User: Which surface does this minibinder cover on its target, an acylphosphatase from the Bacteroidota/Chlorobiota group?

Target sequence: MSIVNAKIVVSGSVQGVGYRWFADRIARKHELYGFVENRPDGTVFLEVEGERKAVEECVKDLKTGPRSASVTNVAVEWGPPHHLFIAFKIKA

Starting binder: MNKHLKKAVKIMKKNGLSVELDKDGNPERLLVPKEAKGISKADLEEIVKILRKLVKKKDKKAMKEFVKLLKKNGIKVKEDDEQ

The two are predicted to dock like this:
């Protein structure tokens, strides 16, 4: 019912297609904090904190992705909040 | 304005918290040491709420004032090492 932490791994054709900019918009839309980054294995990783319902909606939006992306899987690891993130950041 | 930031910094100092800044000098997250296990969840949430507001306002003067206040109070600042 309250604030949660989620670590999210997005798989598919998701790098080089504006996915991190898409994720930034989604996070701001849902008032979530954390970061998004490209991983060397071709996935996109997010860690977010916010209201549980907002994170769930964020995950639904991430499964859709931007038009140019092809999302094949979104893995979510839920956890208690650490109350550490002050901003949402696109990492290189 | 300043009283909210001073309150946040006072709690951070009391509990040995530090902050990580991004490449532009804006706070991006709190760093909680192991020895700060006794800090209440409410205090953490309050600090984060205050700092999130500071960042959302995009007020560069207030941000510079915050960083000066951190230094004045001996609060450690970690810069983002990403290249």
């Amino acid at each position: 019912m309250s604030i949660v932490n989620a670590k999210i791994v997005v798989s598919g054709s998701v790098q080089g297609v504006g996915y991190r900019w898409f994720a930034d918009r989604i996070a701001r839309k849902h008032e979530l904090y954390g970061f998004v980054e490209n991983r060397p294995d071709g996935t996109v990783f997010l860690e977010v904190e916010g209201e549980r319902k907002a994170v769930e909606e964020c995950v639904k939006d991430l499964k859709t992705g931007p038009r140019s992306a092809s999302v094949t899987n979104v893995a979510v690891e839920w956890g208690p909040p650490h109350h550490l993130f002050i901003a949402f950041k696109i990492k290189a | 304005m300043n009283k909210h930031l001073k309150k946040a910094v006072k709690i951070m100092k009391k509990n040995g918290l530090s902050v990580e800044l991004d490449k532009d000098g804006n706070p991006e997250r709190l760093l909680v040491p192991k020895e700060a296990k006794g800090i209440s969840k409410a205090d953490l949430e309050e600090i984060v709420k205050i700092l999130r507001k500071l960042v959302k306002k995009k007020d560069k003067k207030a941000m510079k004032e915050f960083v000066k206040l951190l230094k004045k109070n001996g609060i450690k600042v970690k810069e983002d090492d990403e290249q």

Advisor: It mainly covers a loop near the target's C-terminus. The binder's second strand forms backbone hydrogen bonds with target L84 and I86, while its second helix rests against target Y33, H83 and I86. All structures and outcomes here are computed predictions, and none comes from an experiment.

User: Taking that binder as the baseline, what does changing it by R29E/L44K do?

Advisor: The mutant ranks better and becomes the baseline. On the strand, E29 keeps the arginine's contact with target F85, adds target L84 and forms a salt bridge with target K89. On the helix, K44 hydrogen-bonds to the backbone of target H82, which leucine only grazed. Either change could be responsible.

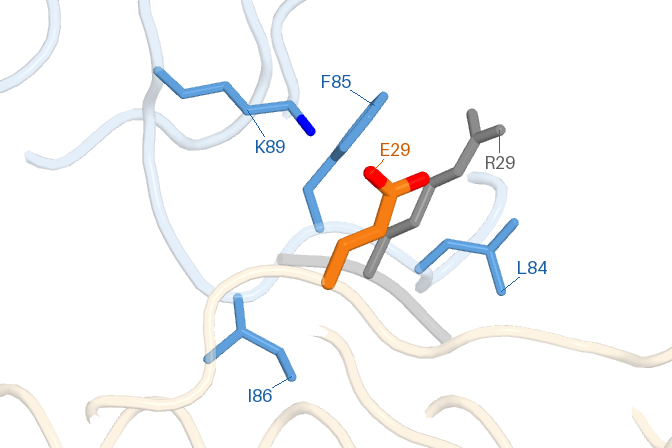
R29E beside target L84, F85, I86 and K89, with the old side chain gray, the new one orange and the target blue. The close-ups each come from a single predicted structure, whose polar contacts are dashed; the text follows the consensus of the predictions, so the two can differ.

User: What about E29P/K44R?

Advisor: It ranks far worse, with no reliable placement on the target. Proline removes the charge that paired with target K89 and generally distorts strands, though K44R may contribute.

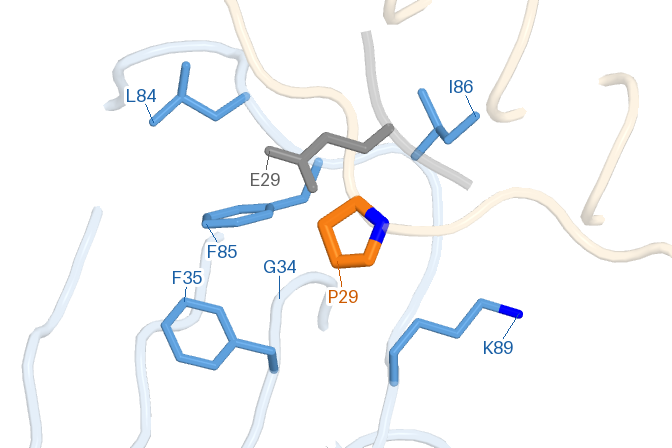
E29P near target L84, F85, I86 and K89.

User: And E28V/E29D/L51M?

Advisor: A large predicted loss. Binder D29 still pairs with target K89 but no longer lies against target L84 and F85. Backbone hydrogen bonds from binder positions 28 and 30 disappear, while binder M51 still meets target I86. Disrupted strand pairing seems the likeliest cause.

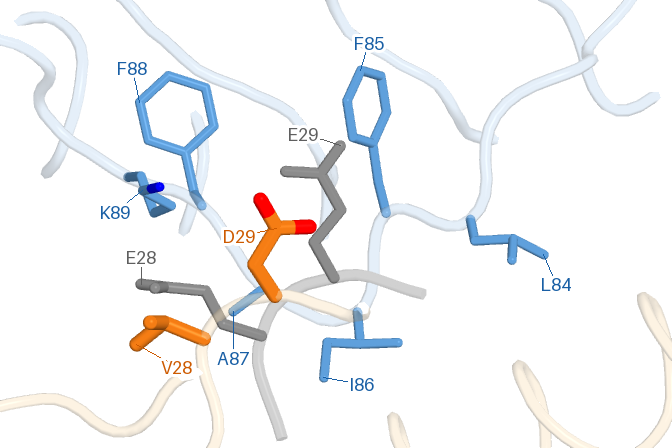
E28V/E29D along target L84 through K89.

User: How does R52E/Q83M fare?

Advisor: It is predicted to be severely damaging, and the model finds no dependable complex. Binder R52 lay against target Y33 and I86, bonded to the target's F85 backbone and paired with target E49. Reversing its charge probably matters more than changing the binder's last residue, which only brushed target I90.

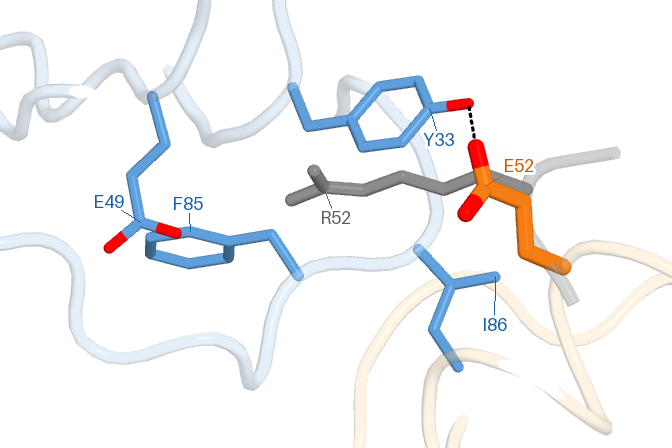
R52E with target Y33, E49, F85 and I86.

User: What does K41E do alone?

Advisor: It brings a predicted gain and is carried forward. The helix lysine leaned on target H83, whereas glutamate only skims target P81, H82 and H83. These contacts do not explain the gain.

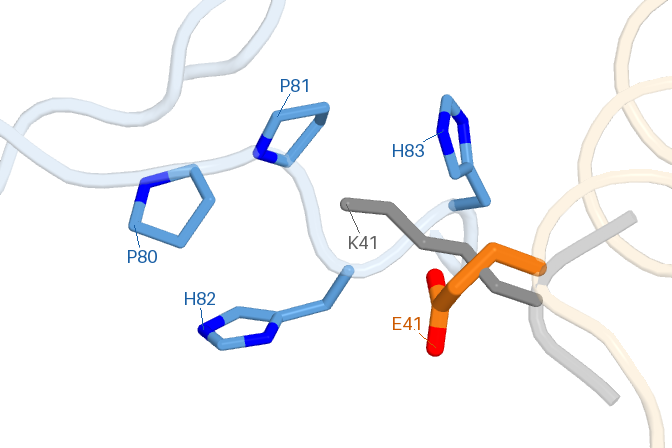
K41E beside target P80 through H83.

User: What happens with E20P/E28V/R52H?

Advisor: This mutant ranks far worse and cannot be placed with confidence. Binder E20 and E28 both formed salt bridges with target K89, which their replacements cannot do, and histidine lacks arginine's reach at 52. Any of these could matter.

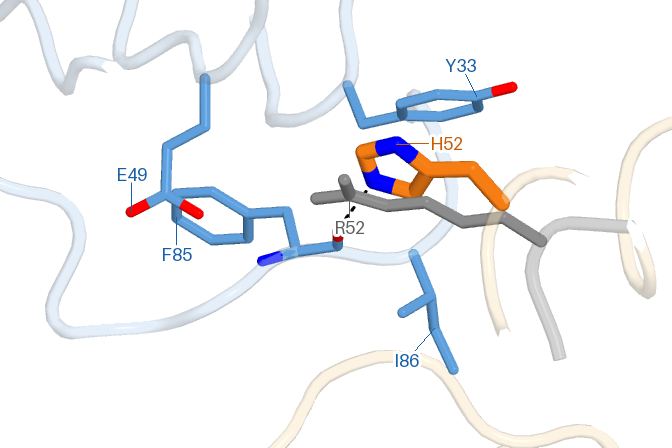
R52H with target Y33, E49, F85 and I86.

User: And E45I/D80S/E82L?

Advisor: The combination is predicted to be advantageous and becomes the baseline. Binder I45 contacts target H83, as glutamate did. In the binder's tail, S80 gives up a salt bridge to target K89, and L82 just brushes target I90. Binder E28 gains packing against target A87, while binder V48 leaves target H83. No clear cause emerges from this exchange.

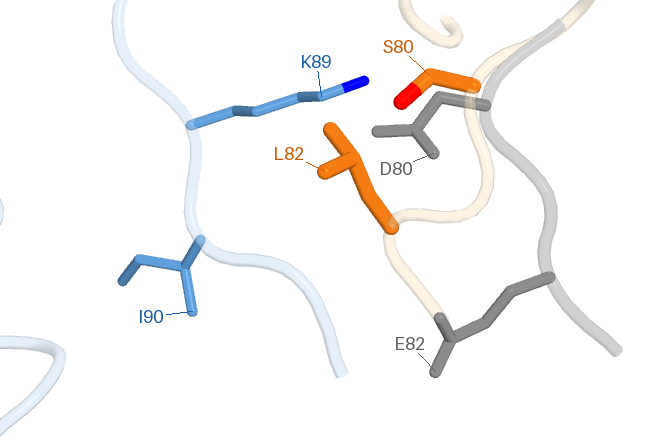
E82L and D80S near target K89 and I90, with the old binder overlaid on the new pose.

User: How about E29K/L51G?

Advisor: The predicted loss is large. Binder K29 loses contact with target L84 and puts a positive charge near target K89. Glycine removes the helix side chain that covered target I86. Both plausibly hurt.

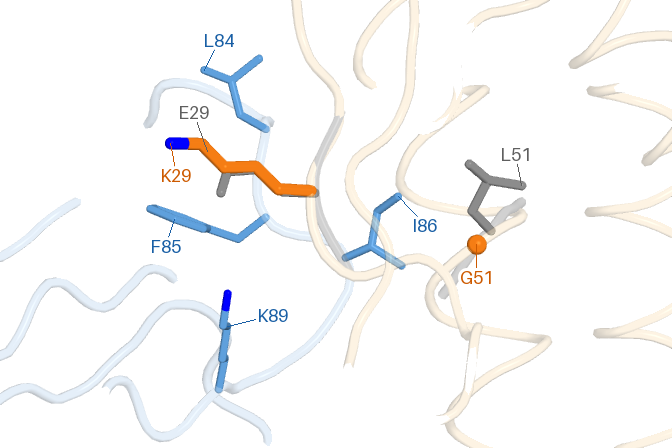
E29K/L51G with target L84, F85, I86 and K89.

User: What comes of E28L/I39V/K44L?

Advisor: It ranks better, and all three changes enter the baseline. Binder L28 keeps the backbone bonds to target I86 and A87 and still rests on target K89. Binder L44, restored, trades the bond to target H82 for nonpolar contact with target L84. Binder E41 now hydrogen-bonds to target H83, while loop position 39 has no lasting target contact before or after. The added packing may help, but no change is isolated.

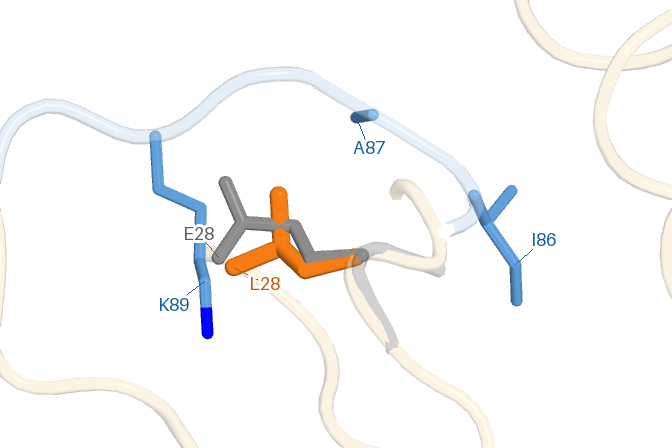
E28L beside target I86, A87 and K89.

User: What about L51Q by itself?

Advisor: It is predicted to be highly damaging, leaving no trustworthy pose. Leucine sat against target I86, and polar glutamine presumably makes a poor partner for that hydrocarbon side chain.

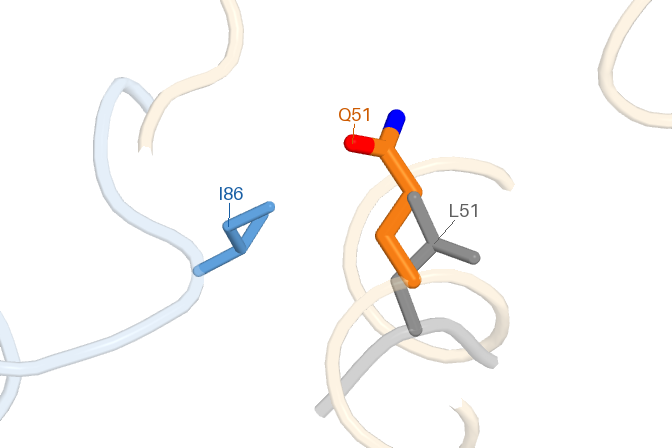
L51Q beside target I86.

User: And V19I/L51R?

Advisor: It ranks far worse, again without a reliable complex. Binder V19, on the first strand, hardly reached target I86, so the likelier problem is the charge replacing leucine against that same residue.

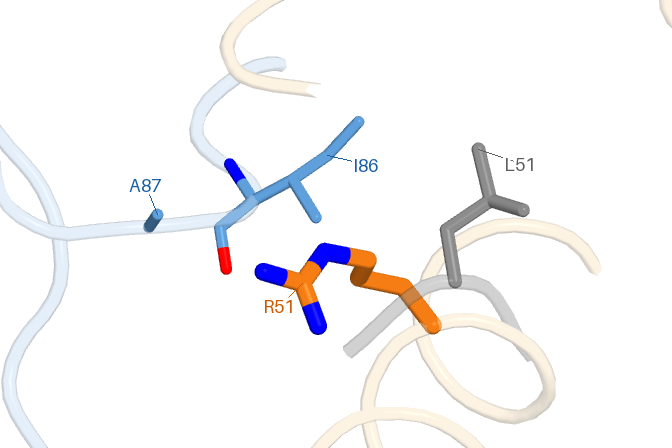
L51R near target I86 and A87, with the mutant overlaid on the earlier pose.

User: How does L28F compare?

Advisor: It ranks worse. The backbone bonds persist, the ring adds contacts with target G34, F85 and A87, and binder S80 gains a hydrogen bond to target K89. However, binder E29 loses its salt bridge to that lysine, so accommodating the ring may cost more than the new contacts return.

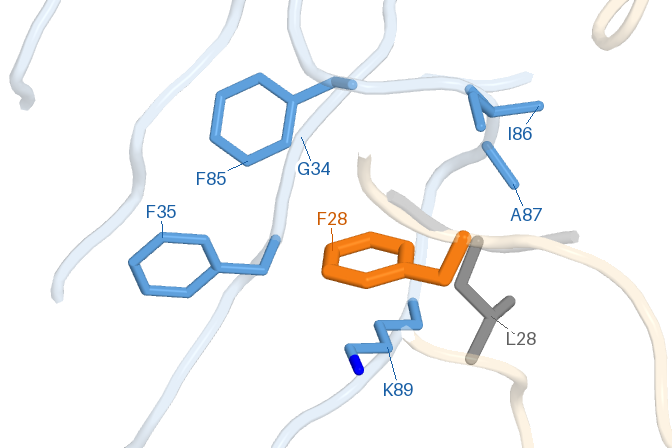
L28F among target G34, F85, A87 and K89.

User: What does P27F/V32D/K56H do?

Advisor: It gives a large predicted loss. In the binder's loops, F27 retains contact with target I86, but D32 loses valine's contact with target L84, and binder L44 leaves that leucine too. Helix residue H56 swaps a salt bridge with target E31 for a hydrogen bond to target Y33. Uncovering target L84 is one plausible cause.

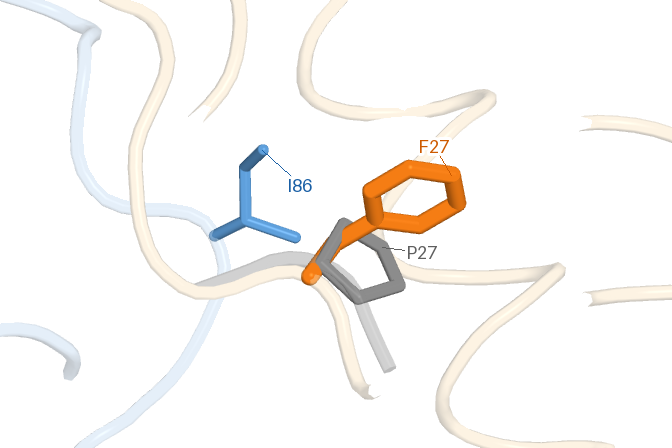
P27F beside target I86.

User: And P27Q/L44T/L51F?

Advisor: This mutant ranks far worse, and its placement is uncertain. Binder P27 and L51 flanked target I86, and binder L44 met target L84. Two more polar side chains and a bulkier one may fit this nonpolar patch poorly.

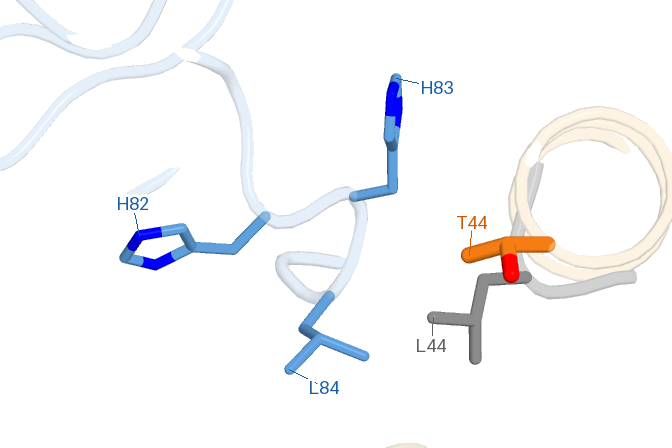
L44T near target H82, H83 and L84.

User: What about L28K?

Advisor: A predicted loss. The backbone bonds and the contact with target K89 remain, but two positive charges now sit close together, suggesting repulsion.

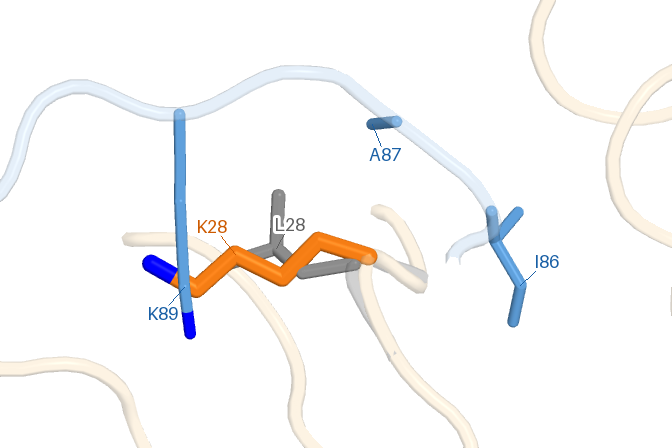
L28K beside target I86, A87 and K89.

User: How does E41R/R52L fare?

Advisor: The pair is predicted to be very damaging, with no convincing pose. It replaces the glutamate bonded to target H83, and leucine cannot reproduce arginine's side-chain bond to the target's F85 backbone. Their effects cannot be separated.

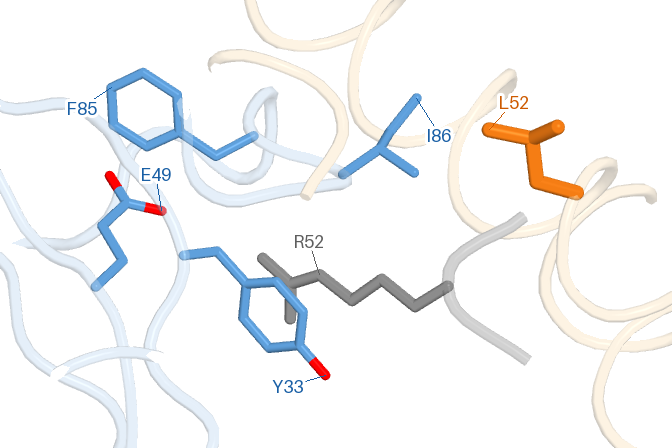
R52L near target Y33, E49, F85 and I86, with the mutant overlaid on the earlier pose.

User: And E20Y/I45N/R52V?

Advisor: It ranks far worse and yields no dependable arrangement. Tyrosine cannot keep the salt bridge to target K89, asparagine replaces a nonpolar partner of target H83, and valine lacks arginine's length and hydrogen-bonding group. Each could contribute.

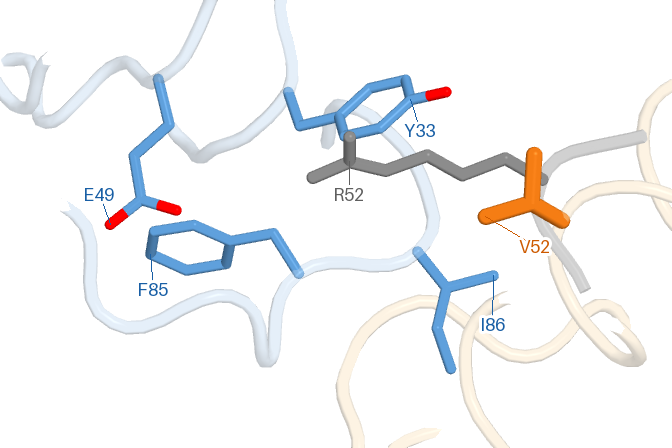
R52V with target Y33, E49, F85 and I86.

User: Which design ranks best overall?

Advisor: The baseline reached with E28L/I39V/K44L. It ranks far better than the start, has a confidently predicted interface, and carries the net changes E28L/R29E/I39V/K41E/E45I/D80S/E82L.

Final sequence: MNKHLKKAVKIMKKNGLSVELDKDGNPLELLVPKEAKGVSEADLIEIVKILRKLVKKKDKKAMKEFVKLLKKNGIKVKESDLQ

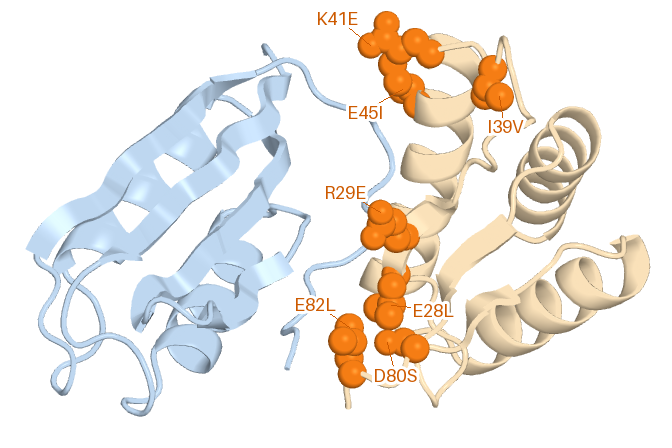
The final complex, with the target pale blue, the binder pale orange and side chains that differ from the start as orange spheres.

User: What does this target want from a binder?

Advisor: The predictions favor a strand whose positions 28 and 30 pair with the backbone of target L84, I86 and A87, surrounded by nonpolar side chains. Binder P27, L30 and L51 cover target I86, and binder L30, V32, L44 and V48 cover target L84. Around that patch, binder E20 and E29 pair with target K89, binder E41 and I45 meet target H83, and binder K56 pairs with target E31. Binder R52 spans target Y33, F85 and I86.

Single changes support glutamate over lysine at binder position 41, and argue against glutamine at 51 and phenylalanine or lysine at 28, where leucine is preferred in both places. The predictions also favor keeping R52 and avoiding proline in the strands, though that evidence comes only from combined changes.